# Mutating a nanobody against a sulfur carrier protein

The starting design is a 113-residue nanobody that cannot be placed on its target with any confidence. That target is the molybdopterin synthase sulfur carrier subunit from the TACK group of archaea.

Target sequence: MMKIKVKFFALIRELAGTKEIEIECREGMKISDLLRELTNTLPDKFREYVFEGSEVSKSLIILVNGKGISEMKGLETELKDSDEIALLPPVSGG

Starting design: QVQLVESGGGLVQPGRSLRLSCAASGYILELHNNAWYRQAPGKQRELVASIMKSGVLIYADSVKGRFTISRDNGKNTVYLQMNSLKPEDTAVYYCNVDNGKYWGQGTQVTVSS

Here is the predicted structure of the unmutated complex.
């Protein structure tokens, strides 16, 4: 079993109803699997934001240890023990 | 007809333990996601722990390391073992099955300081 921390920011924090959770899971879990598990346990409004129909919203920003998944394998990025995942809404600029 | 019956709540001193049970009838728990939620007076209901049908366990940050969710498939019952209880854990605890589809009546947990 590995342990993953998921942090929710801004609007996503409100939709999730919490700022942070810990997940215990088997090795081999991917970001796509994580999102499905989260939407199956968190409020419906969270799912409606994360998914546009059957597809993950292109507006959702996903970081693994501070690095965007677009710089990795995207939704197929495998999670590792002690990873910190951040879910953020689109950035409006710095 | 689906019924979820929570039990095991009560009044305890800080640092003590309680074990909550949610016995189900009319629904096979292991085929669905199961969760415990809690609601303190004046606060929003919040996730405490989930045991997903995939085998994934999910814990709120406030309870990680202290609470353990588990399920006995033979008894069709999901449990919440609550160790090192704090006054902040005082709430009505609700059993939930199938992503909010079915809810128990709730059981009161009071941690007196």
């Amino acid at each position: 079993m590995m342990k993953i921390k998921v942090k929710f920011f801004a609007l996503i924090r409100e939709l999730a109803g919490t700022k942070e959770i810990e997940i215990e899971c088997r090795e081999g879990m991917k970001i796509s699997d994580l999102l499905r598990e989260l939407t199956n346990t968190l409020p419906d409004k969270f799912r409606e934001y994360v998914f546009e129909g059957s597809e993950v919203s292109k507006s959702l920003i996903i970081l693994v240890n501070g690095k965007g998944i677009s710089e990795m394998k995207g939704l197929e990025t495998e999670l590792k023990d002690s990873d910190e995942i951040a879910l953020l809404p689109p950035v409006s600029g710095g | 007809q689906v019924q979820l019956v929570e039990s095991g709540g009560g009044l305890v001193q800080p640092g003590r333990s309680l074990r909550l049970s949610c016995a189900a009838s009319g629904y096979i728990l292991e085929l669905h996601n199961n969760a415990w939620y809690r609601q303190a007076p004046g606060k929003q209901r919040e996730l405490v722990a989930s045991i997903m049908k995939s085998g994934v366990l999910i814990y709120a940050d406030s309870v990680k390391g202290r609470f353990t969710i588990s399920r006995d498939n033979g008894k069709n019952t999901v449990y919440l073992q609550m160790n090192s209880l704090k006054p902040e854990d005082t709430a009505v605890y609700y059993c939930n099955v199938d992503n909010g589809k079915y809810w128990g009546q709730g059981t009161q947990v009071t941690v007196s300081s």

Every structure and binding verdict here comes from computation, not experiment. Each step mutates the reference, meaning the best design so far. Numbering runs sequentially along each chain, not by an antibody scheme, and residues are the binder's unless marked as the target's.

## Step 1: N to M at position 33, I to K at position 58, Y to E at position 59

N33 lies in CDR1, and I58 and Y59 in CDR2, all without assignable contacts. Is it true that these mutations would leave binding unaffected?

Prediction: No, binding would drop. The pose remains uncertain, so no contact explains why.

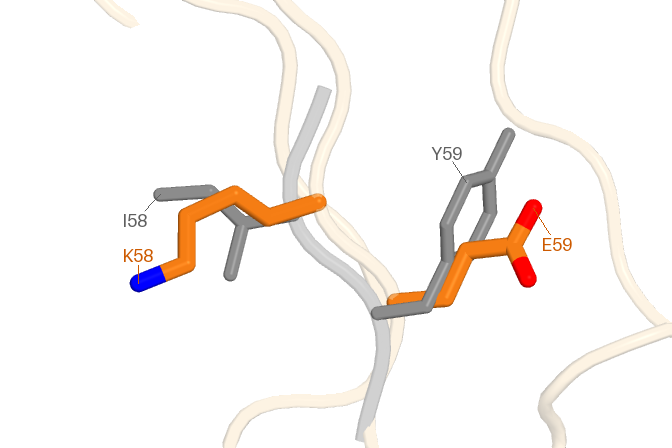
Positions 58 (I to K) and 59 (Y to E), with the old binder laid onto the new pose: old side chains are gray, new ones orange, and target residues, blue when drawn, are out of range. The close-ups each come from a single predicted structure, whose polar contacts are dashed; the description keeps to bonds found in a majority of the models.

## Step 2: E to S at position 30, L to Y at position 31, H to Y at position 32

These CDR1 residues have no known partners. I need a binder at least as good as the reference. Does this variant clear that bar?

Prediction: No, it falls short. The more aromatic loop brings no reliable pose to interpret.

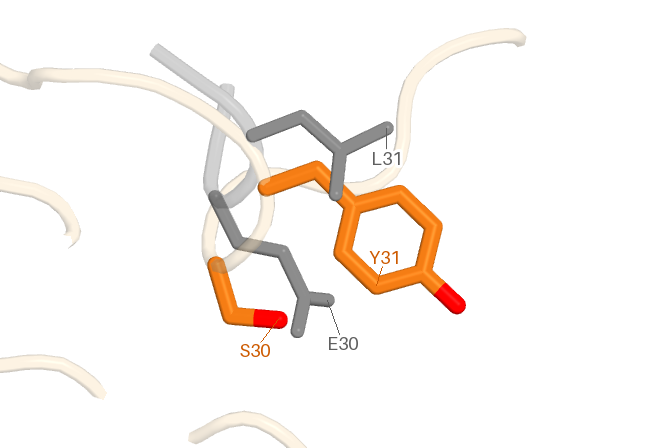
Positions 30 (E to S) and 31 (L to Y), with no target residue nearby.

## Step 3: S to H at position 50, L to N at position 57, I to F at position 58

All three sit in CDR2, their contacts undefined. Would this variant hurt the binder's grip?

Prediction: Yes, it would weaken binding. Placement is still doubtful, and no single mutation can be blamed.

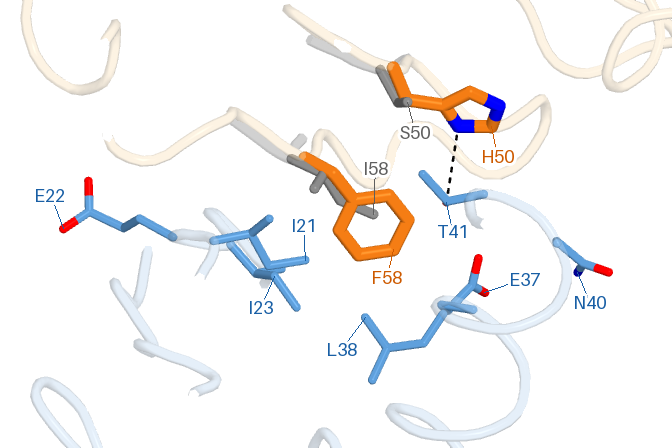
Positions 58 (I to F) and 50 (S to H), near target I21, I23, E37, L38 and T41.

## Step 4: L to I at position 57

L57 in CDR2 has no established partner. True or false: swapping it for its isomer makes a weaker binder.

Prediction: True, it becomes weaker. Isoleucine branches closer to the backbone, but without a trustworthy pose the cause is unclear. The starting design remains the reference.

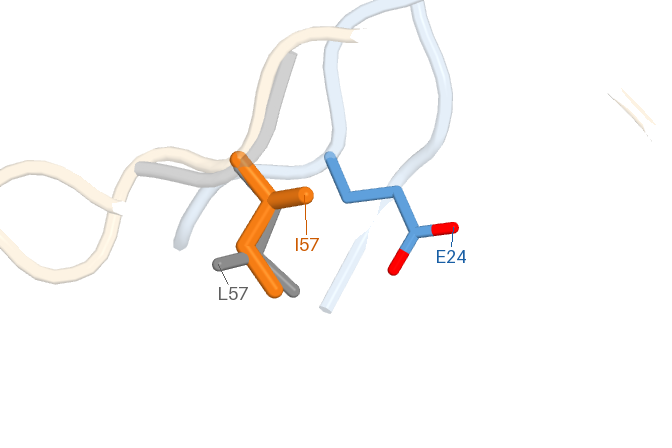
L to I at position 57, beside target E24.

## Step 5: G to Q at position 100

G100 in CDR3 has no side chain and no defined contacts. What's the binding verdict on glutamine here?

Prediction: Favorable, with much stronger binding. The binder now settles into a definite pose, where Q100 only grazes target L42 and P43. Such light contact hardly explains the gain; replacing flexible glycine may also steady the loop. This variant becomes the reference.

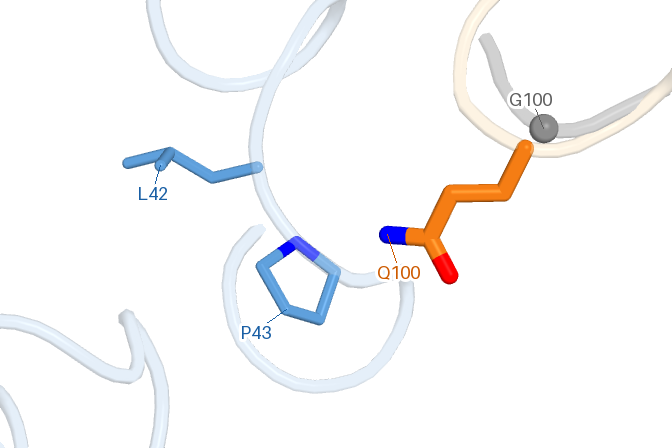
G to Q at position 100, near target L42 and P43.

## Step 6: N to S at position 99

N99 in CDR3 hydrogen-bonds to the backbone of target T39, N40 and L42, and rests against target N40 and T41. Is it true that serine would leave binding unaffected?

Prediction: No, binding would rise sharply. S99 keeps only the contact with target N40, and I58 leaves target T41. However, S50 now nestles against target T41, Q100 meets target P43, and K64 forms a salt bridge with target E22. The smaller residue may let the whole binder seat better. The mutation is carried forward.

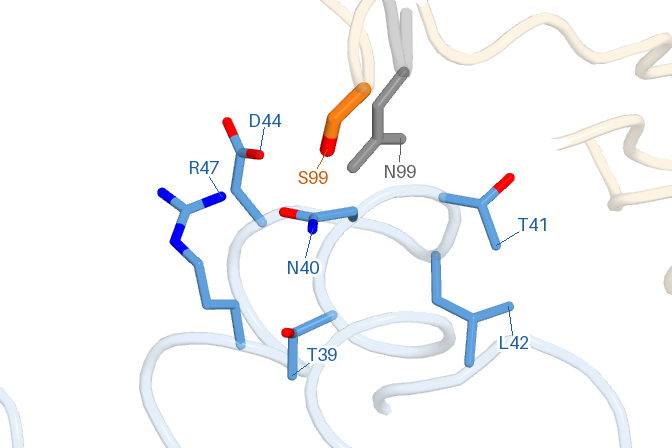
N to S at position 99, near target T39, N40, T41 and L42.

## Step 7: S to D at position 99

S99 lies against target N40. I need to at least match the reference. Does aspartate manage that?

Prediction: No, it falls far short. The pose becomes unreliable. A likely reason is that negative charge suits neither the backbone carbonyls at this helix end nor nearby target D44.

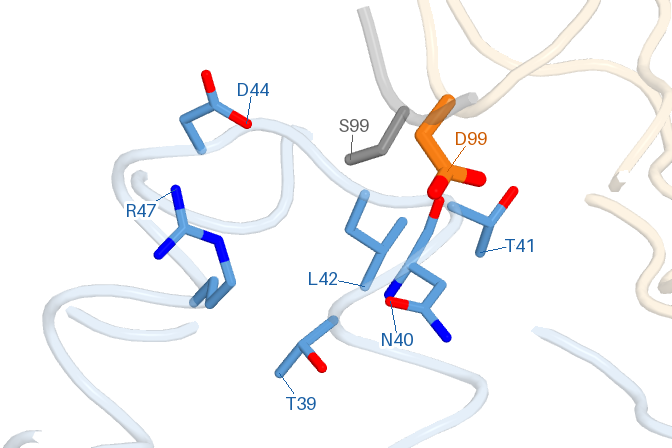
S to D at position 99, near target T39, N40, L42 and D44.

## Step 8: L to H at position 57

L57 shares a backbone hydrogen bond with target E24 and also leans against it. Would histidine hurt the binder's grip?

Prediction: Yes, it would weaken binding. The backbone bond survives, but packing against target E24 goes, as do S50's packing with target T41, Q100's with target P43, and K64's salt bridge. These losses probably matter because nothing replaces them.

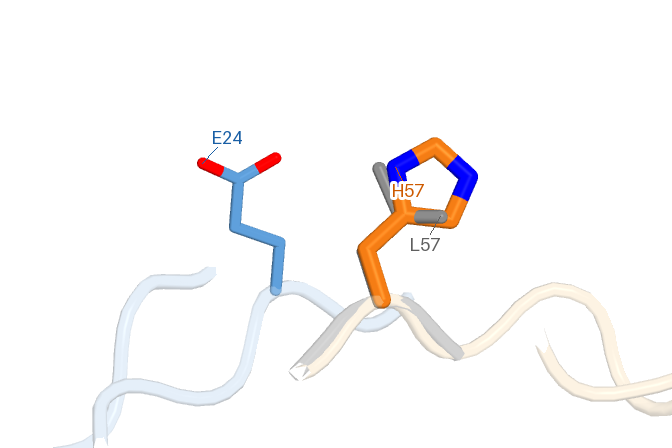
L to H at position 57, beside target E24.

## Step 9: S to L at position 50, S to R at position 54

In CDR2, S50 touches and hydrogen-bonds to target T41, while S54 hydrogen-bonds to target E37. True or false: these mutations make a weaker binder.

Prediction: True, it becomes far weaker. No dependable pose remains. Arginine might seem suited to glutamate, but both mutations trade a bonding hydroxyl for bulk, and either could crowd the target's helix.

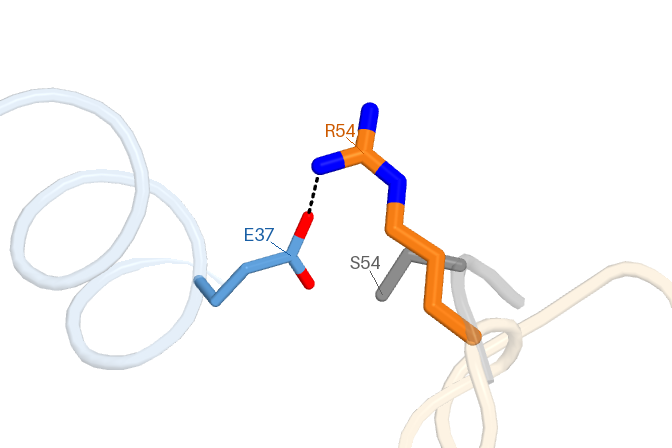
S to R at position 54, beside target E37.

## Step 10: Y to E at position 59, Q to R at position 100

Y59 pairs its backbone with target E22, and Q100 rests on target P43. What's the binding verdict on changing both?

Prediction: Unfavorable, with much weaker binding. The binder loses its clear placement. E59 may be repelled by the acidic target strand, or R100 may fit poorly; the effects cannot be separated.

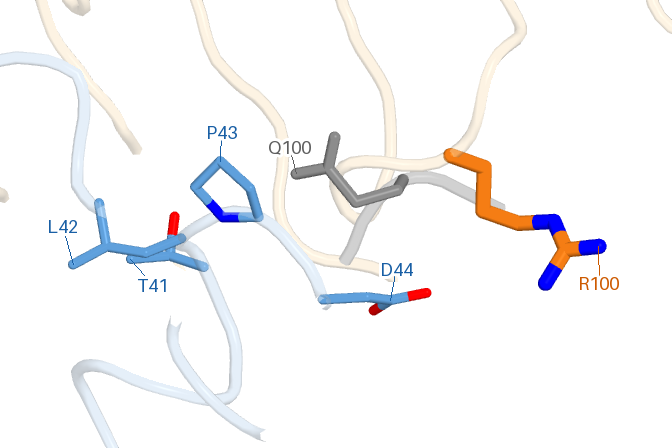
Q to R at position 100, near target T41, L42, P43 and D44.

## Step 11: G to R at position 55

G55 in CDR2 just brushes target E24. Is it true that arginine would leave binding unaffected?

Prediction: No, binding would drop. R55 makes the same faint contact and gains no salt bridge. The contacts leave the decline unexplained, though this turn may need glycine's flexibility.

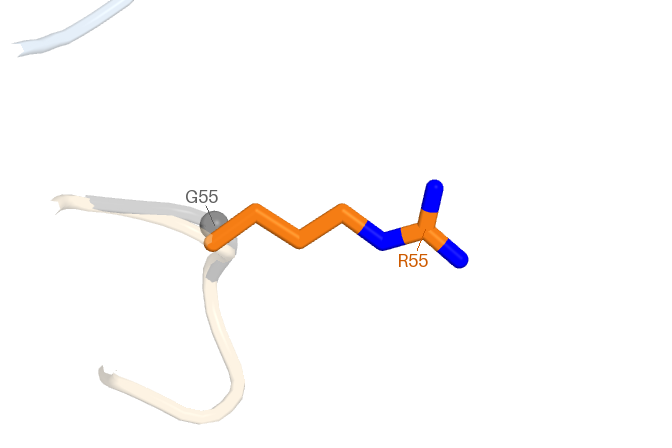
G to R at position 55, with no target residue close enough to draw.

## Step 12: M to Q at position 52, S to N at position 99, Q to G at position 100

M52 in CDR2 lies across target E37, N40 and T41, while S99 touches target N40 and Q100 target P43. I need a binder no worse than the reference. Does this one qualify?

Prediction: No, it falls well short. The pose is no longer clear. Two helpful CDR3 mutations are undone here, which could suffice, so the effect of Q52 is unknown.

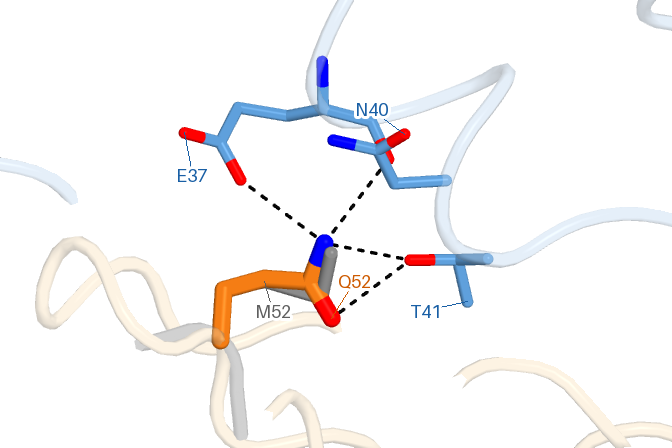
M to Q at position 52, near target E37, N40 and T41.

## Step 13: L to Y at position 57

L57 holds target E24 through packing and a backbone hydrogen bond. Would tyrosine hurt the binder's grip?

Prediction: No, binding should hold steady. Y57 keeps the backbone bond and shifts its packing to target M1. As with histidine, S50 and Q100 lose packing, but the new contact and the retained K64 salt bridge may compensate. The reference keeps leucine.

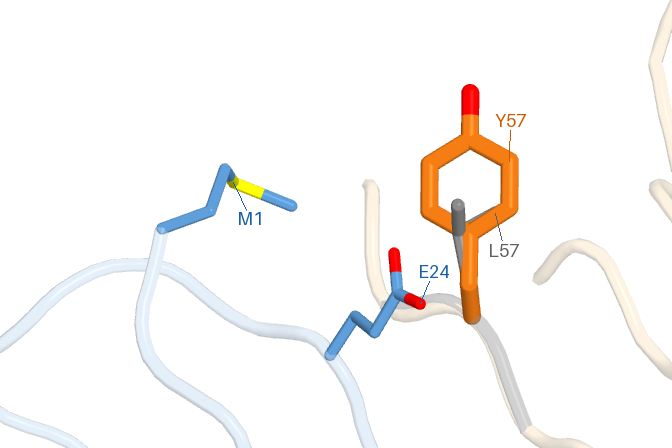
L to Y at position 57, near target M1 and E24.

## Step 14: E to R at position 30, V to T at position 56

E30 in CDR1 has no lasting target contact, and V56 in CDR2 sits against target E37. True or false: these mutations make a weaker binder.

Prediction: False, it becomes a stronger binder. T56 keeps valine's shape and adds a hydrogen bond to target E37. R30 finds no steady partner, though its charge may suit this acidic surface from a distance. Either could contribute, and both are carried forward.

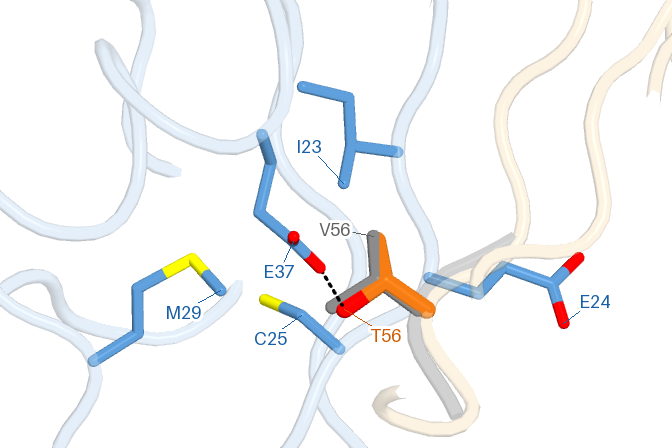
V to T at position 56, near target I23, E24 and E37.

## Step 15: I to T at position 28, K to S at position 53, I to M at position 58

I28 in CDR1 and K53 in CDR2 make no persistent contacts, while I58 touches target I21 and I23. What's the binding verdict on this trio?

Prediction: Favorable, with stronger binding. M58 keeps both partners and also reaches target E37, L38 and T41. T28 and S53 remain unengaged, and S99 loses a hydrogen bond that the reference makes to the backbone of target L42. Flexible methionine may better fill the groove between strand and helix, although its effect is not isolated. All three mutations join the reference.

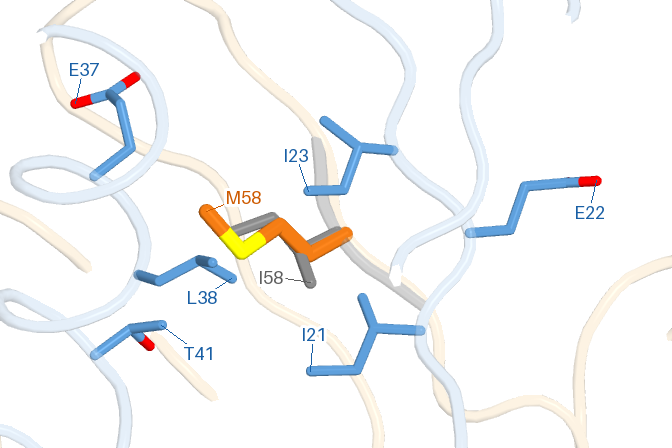
I to M at position 58, among target I21, I23, E37, L38 and T41.

## Step 16: L to P at position 57, Q to S at position 100

L57 pairs backbones with target E24. Q100 hydrogen-bonds to the backbone of target T41 and lies against target P43 and D44. Is it true that these mutations would leave binding unaffected?

Prediction: No, binding would drop steeply. No convincing pose survives. Proline lacks a backbone NH and may disrupt strand pairing, while serine may be too short to replace glutamine.

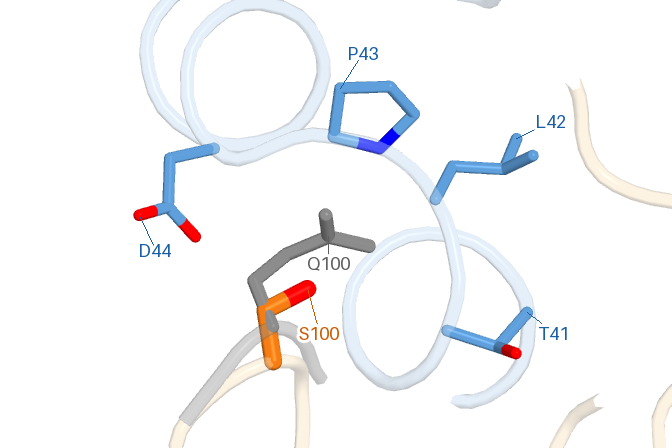
Q to S at position 100, with the variant laid onto the earlier design's pose, near target T41, L42, P43 and D44.

## Step 17: S to F at position 50

S50 sits against target T41 and hydrogen-bonds to it. I need a binder at least as good as the reference. Does phenylalanine clear that bar?

Prediction: No, it misses by a wide margin. The binder can no longer be placed reliably. The ring cannot make serine's hydrogen bond and probably collides with the target's helix.

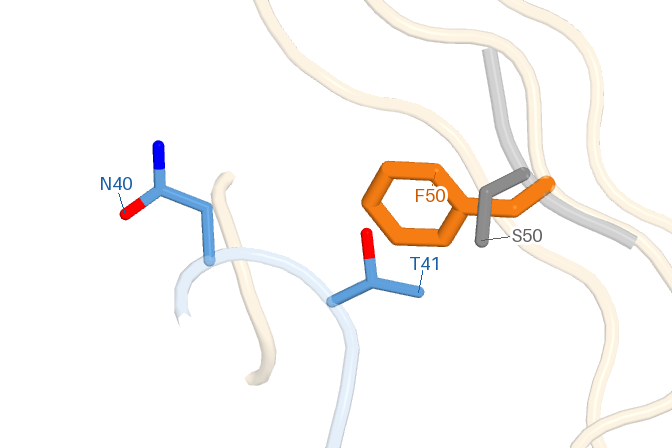
S to F at position 50, near target N40 and T41.

## The resulting design

The best design comes from step 15, with a confidently modelled interface and far stronger predicted binding than the start. Its new residues are T28, R30, S53, T56, M58, S99 and Q100.

Final design: QVQLVESGGGLVQPGRSLRLSCAASGYTLRLHNNAWYRQAPGKQRELVASIMSSGTLMYADSVKGRFTISRDNGKNTVYLQMNSLKPEDTAVYYCNVDSQKYWGQGTQVTVSS

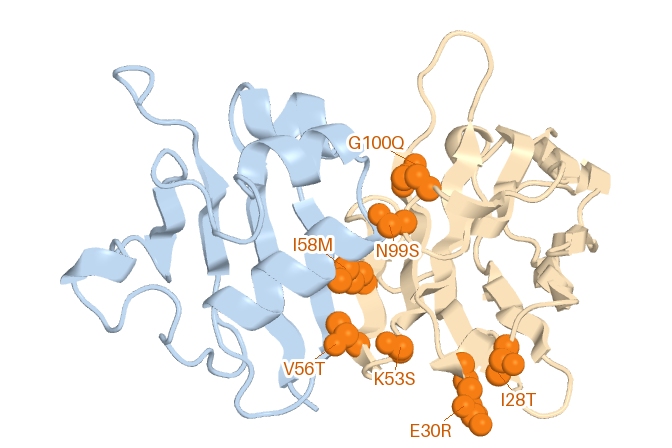
The whole final complex, with the target pale blue, the binder pale orange and side chains that differ from the start as orange spheres.

## What this target wants

The predictions favor a binder that pairs with the target's strand while gripping the neighboring helix. L57, Y59 and D61 make backbone hydrogen bonds with target E24, E22 and E20, respectively, and position 57 accepts leucine or tyrosine. In the final model, framework K64 forms its salt bridge with target E20, though like charges sit close at K64 and target K5, and at D61 and target E20.

Hydrophobic side chains supply packing: M58 between strand and helix, M52 along the helix, and L47 on target L42. Small hydroxyl residues are favored around them, with S50 bonding to target T41, and S54 and T56 to target E37. At the helix end, a small, neutral S99 and a longer, polar Q100 join framework Y37 in bonding to the target's backbone.

The predictions disfavor bulk at 50, arginine at 55, histidine at 57, aspartate or asparagine at 99, and glycine at 100. Arginine at 54, proline at 57 and glutamate at 59 also look risky, though each appears only alongside other mutations.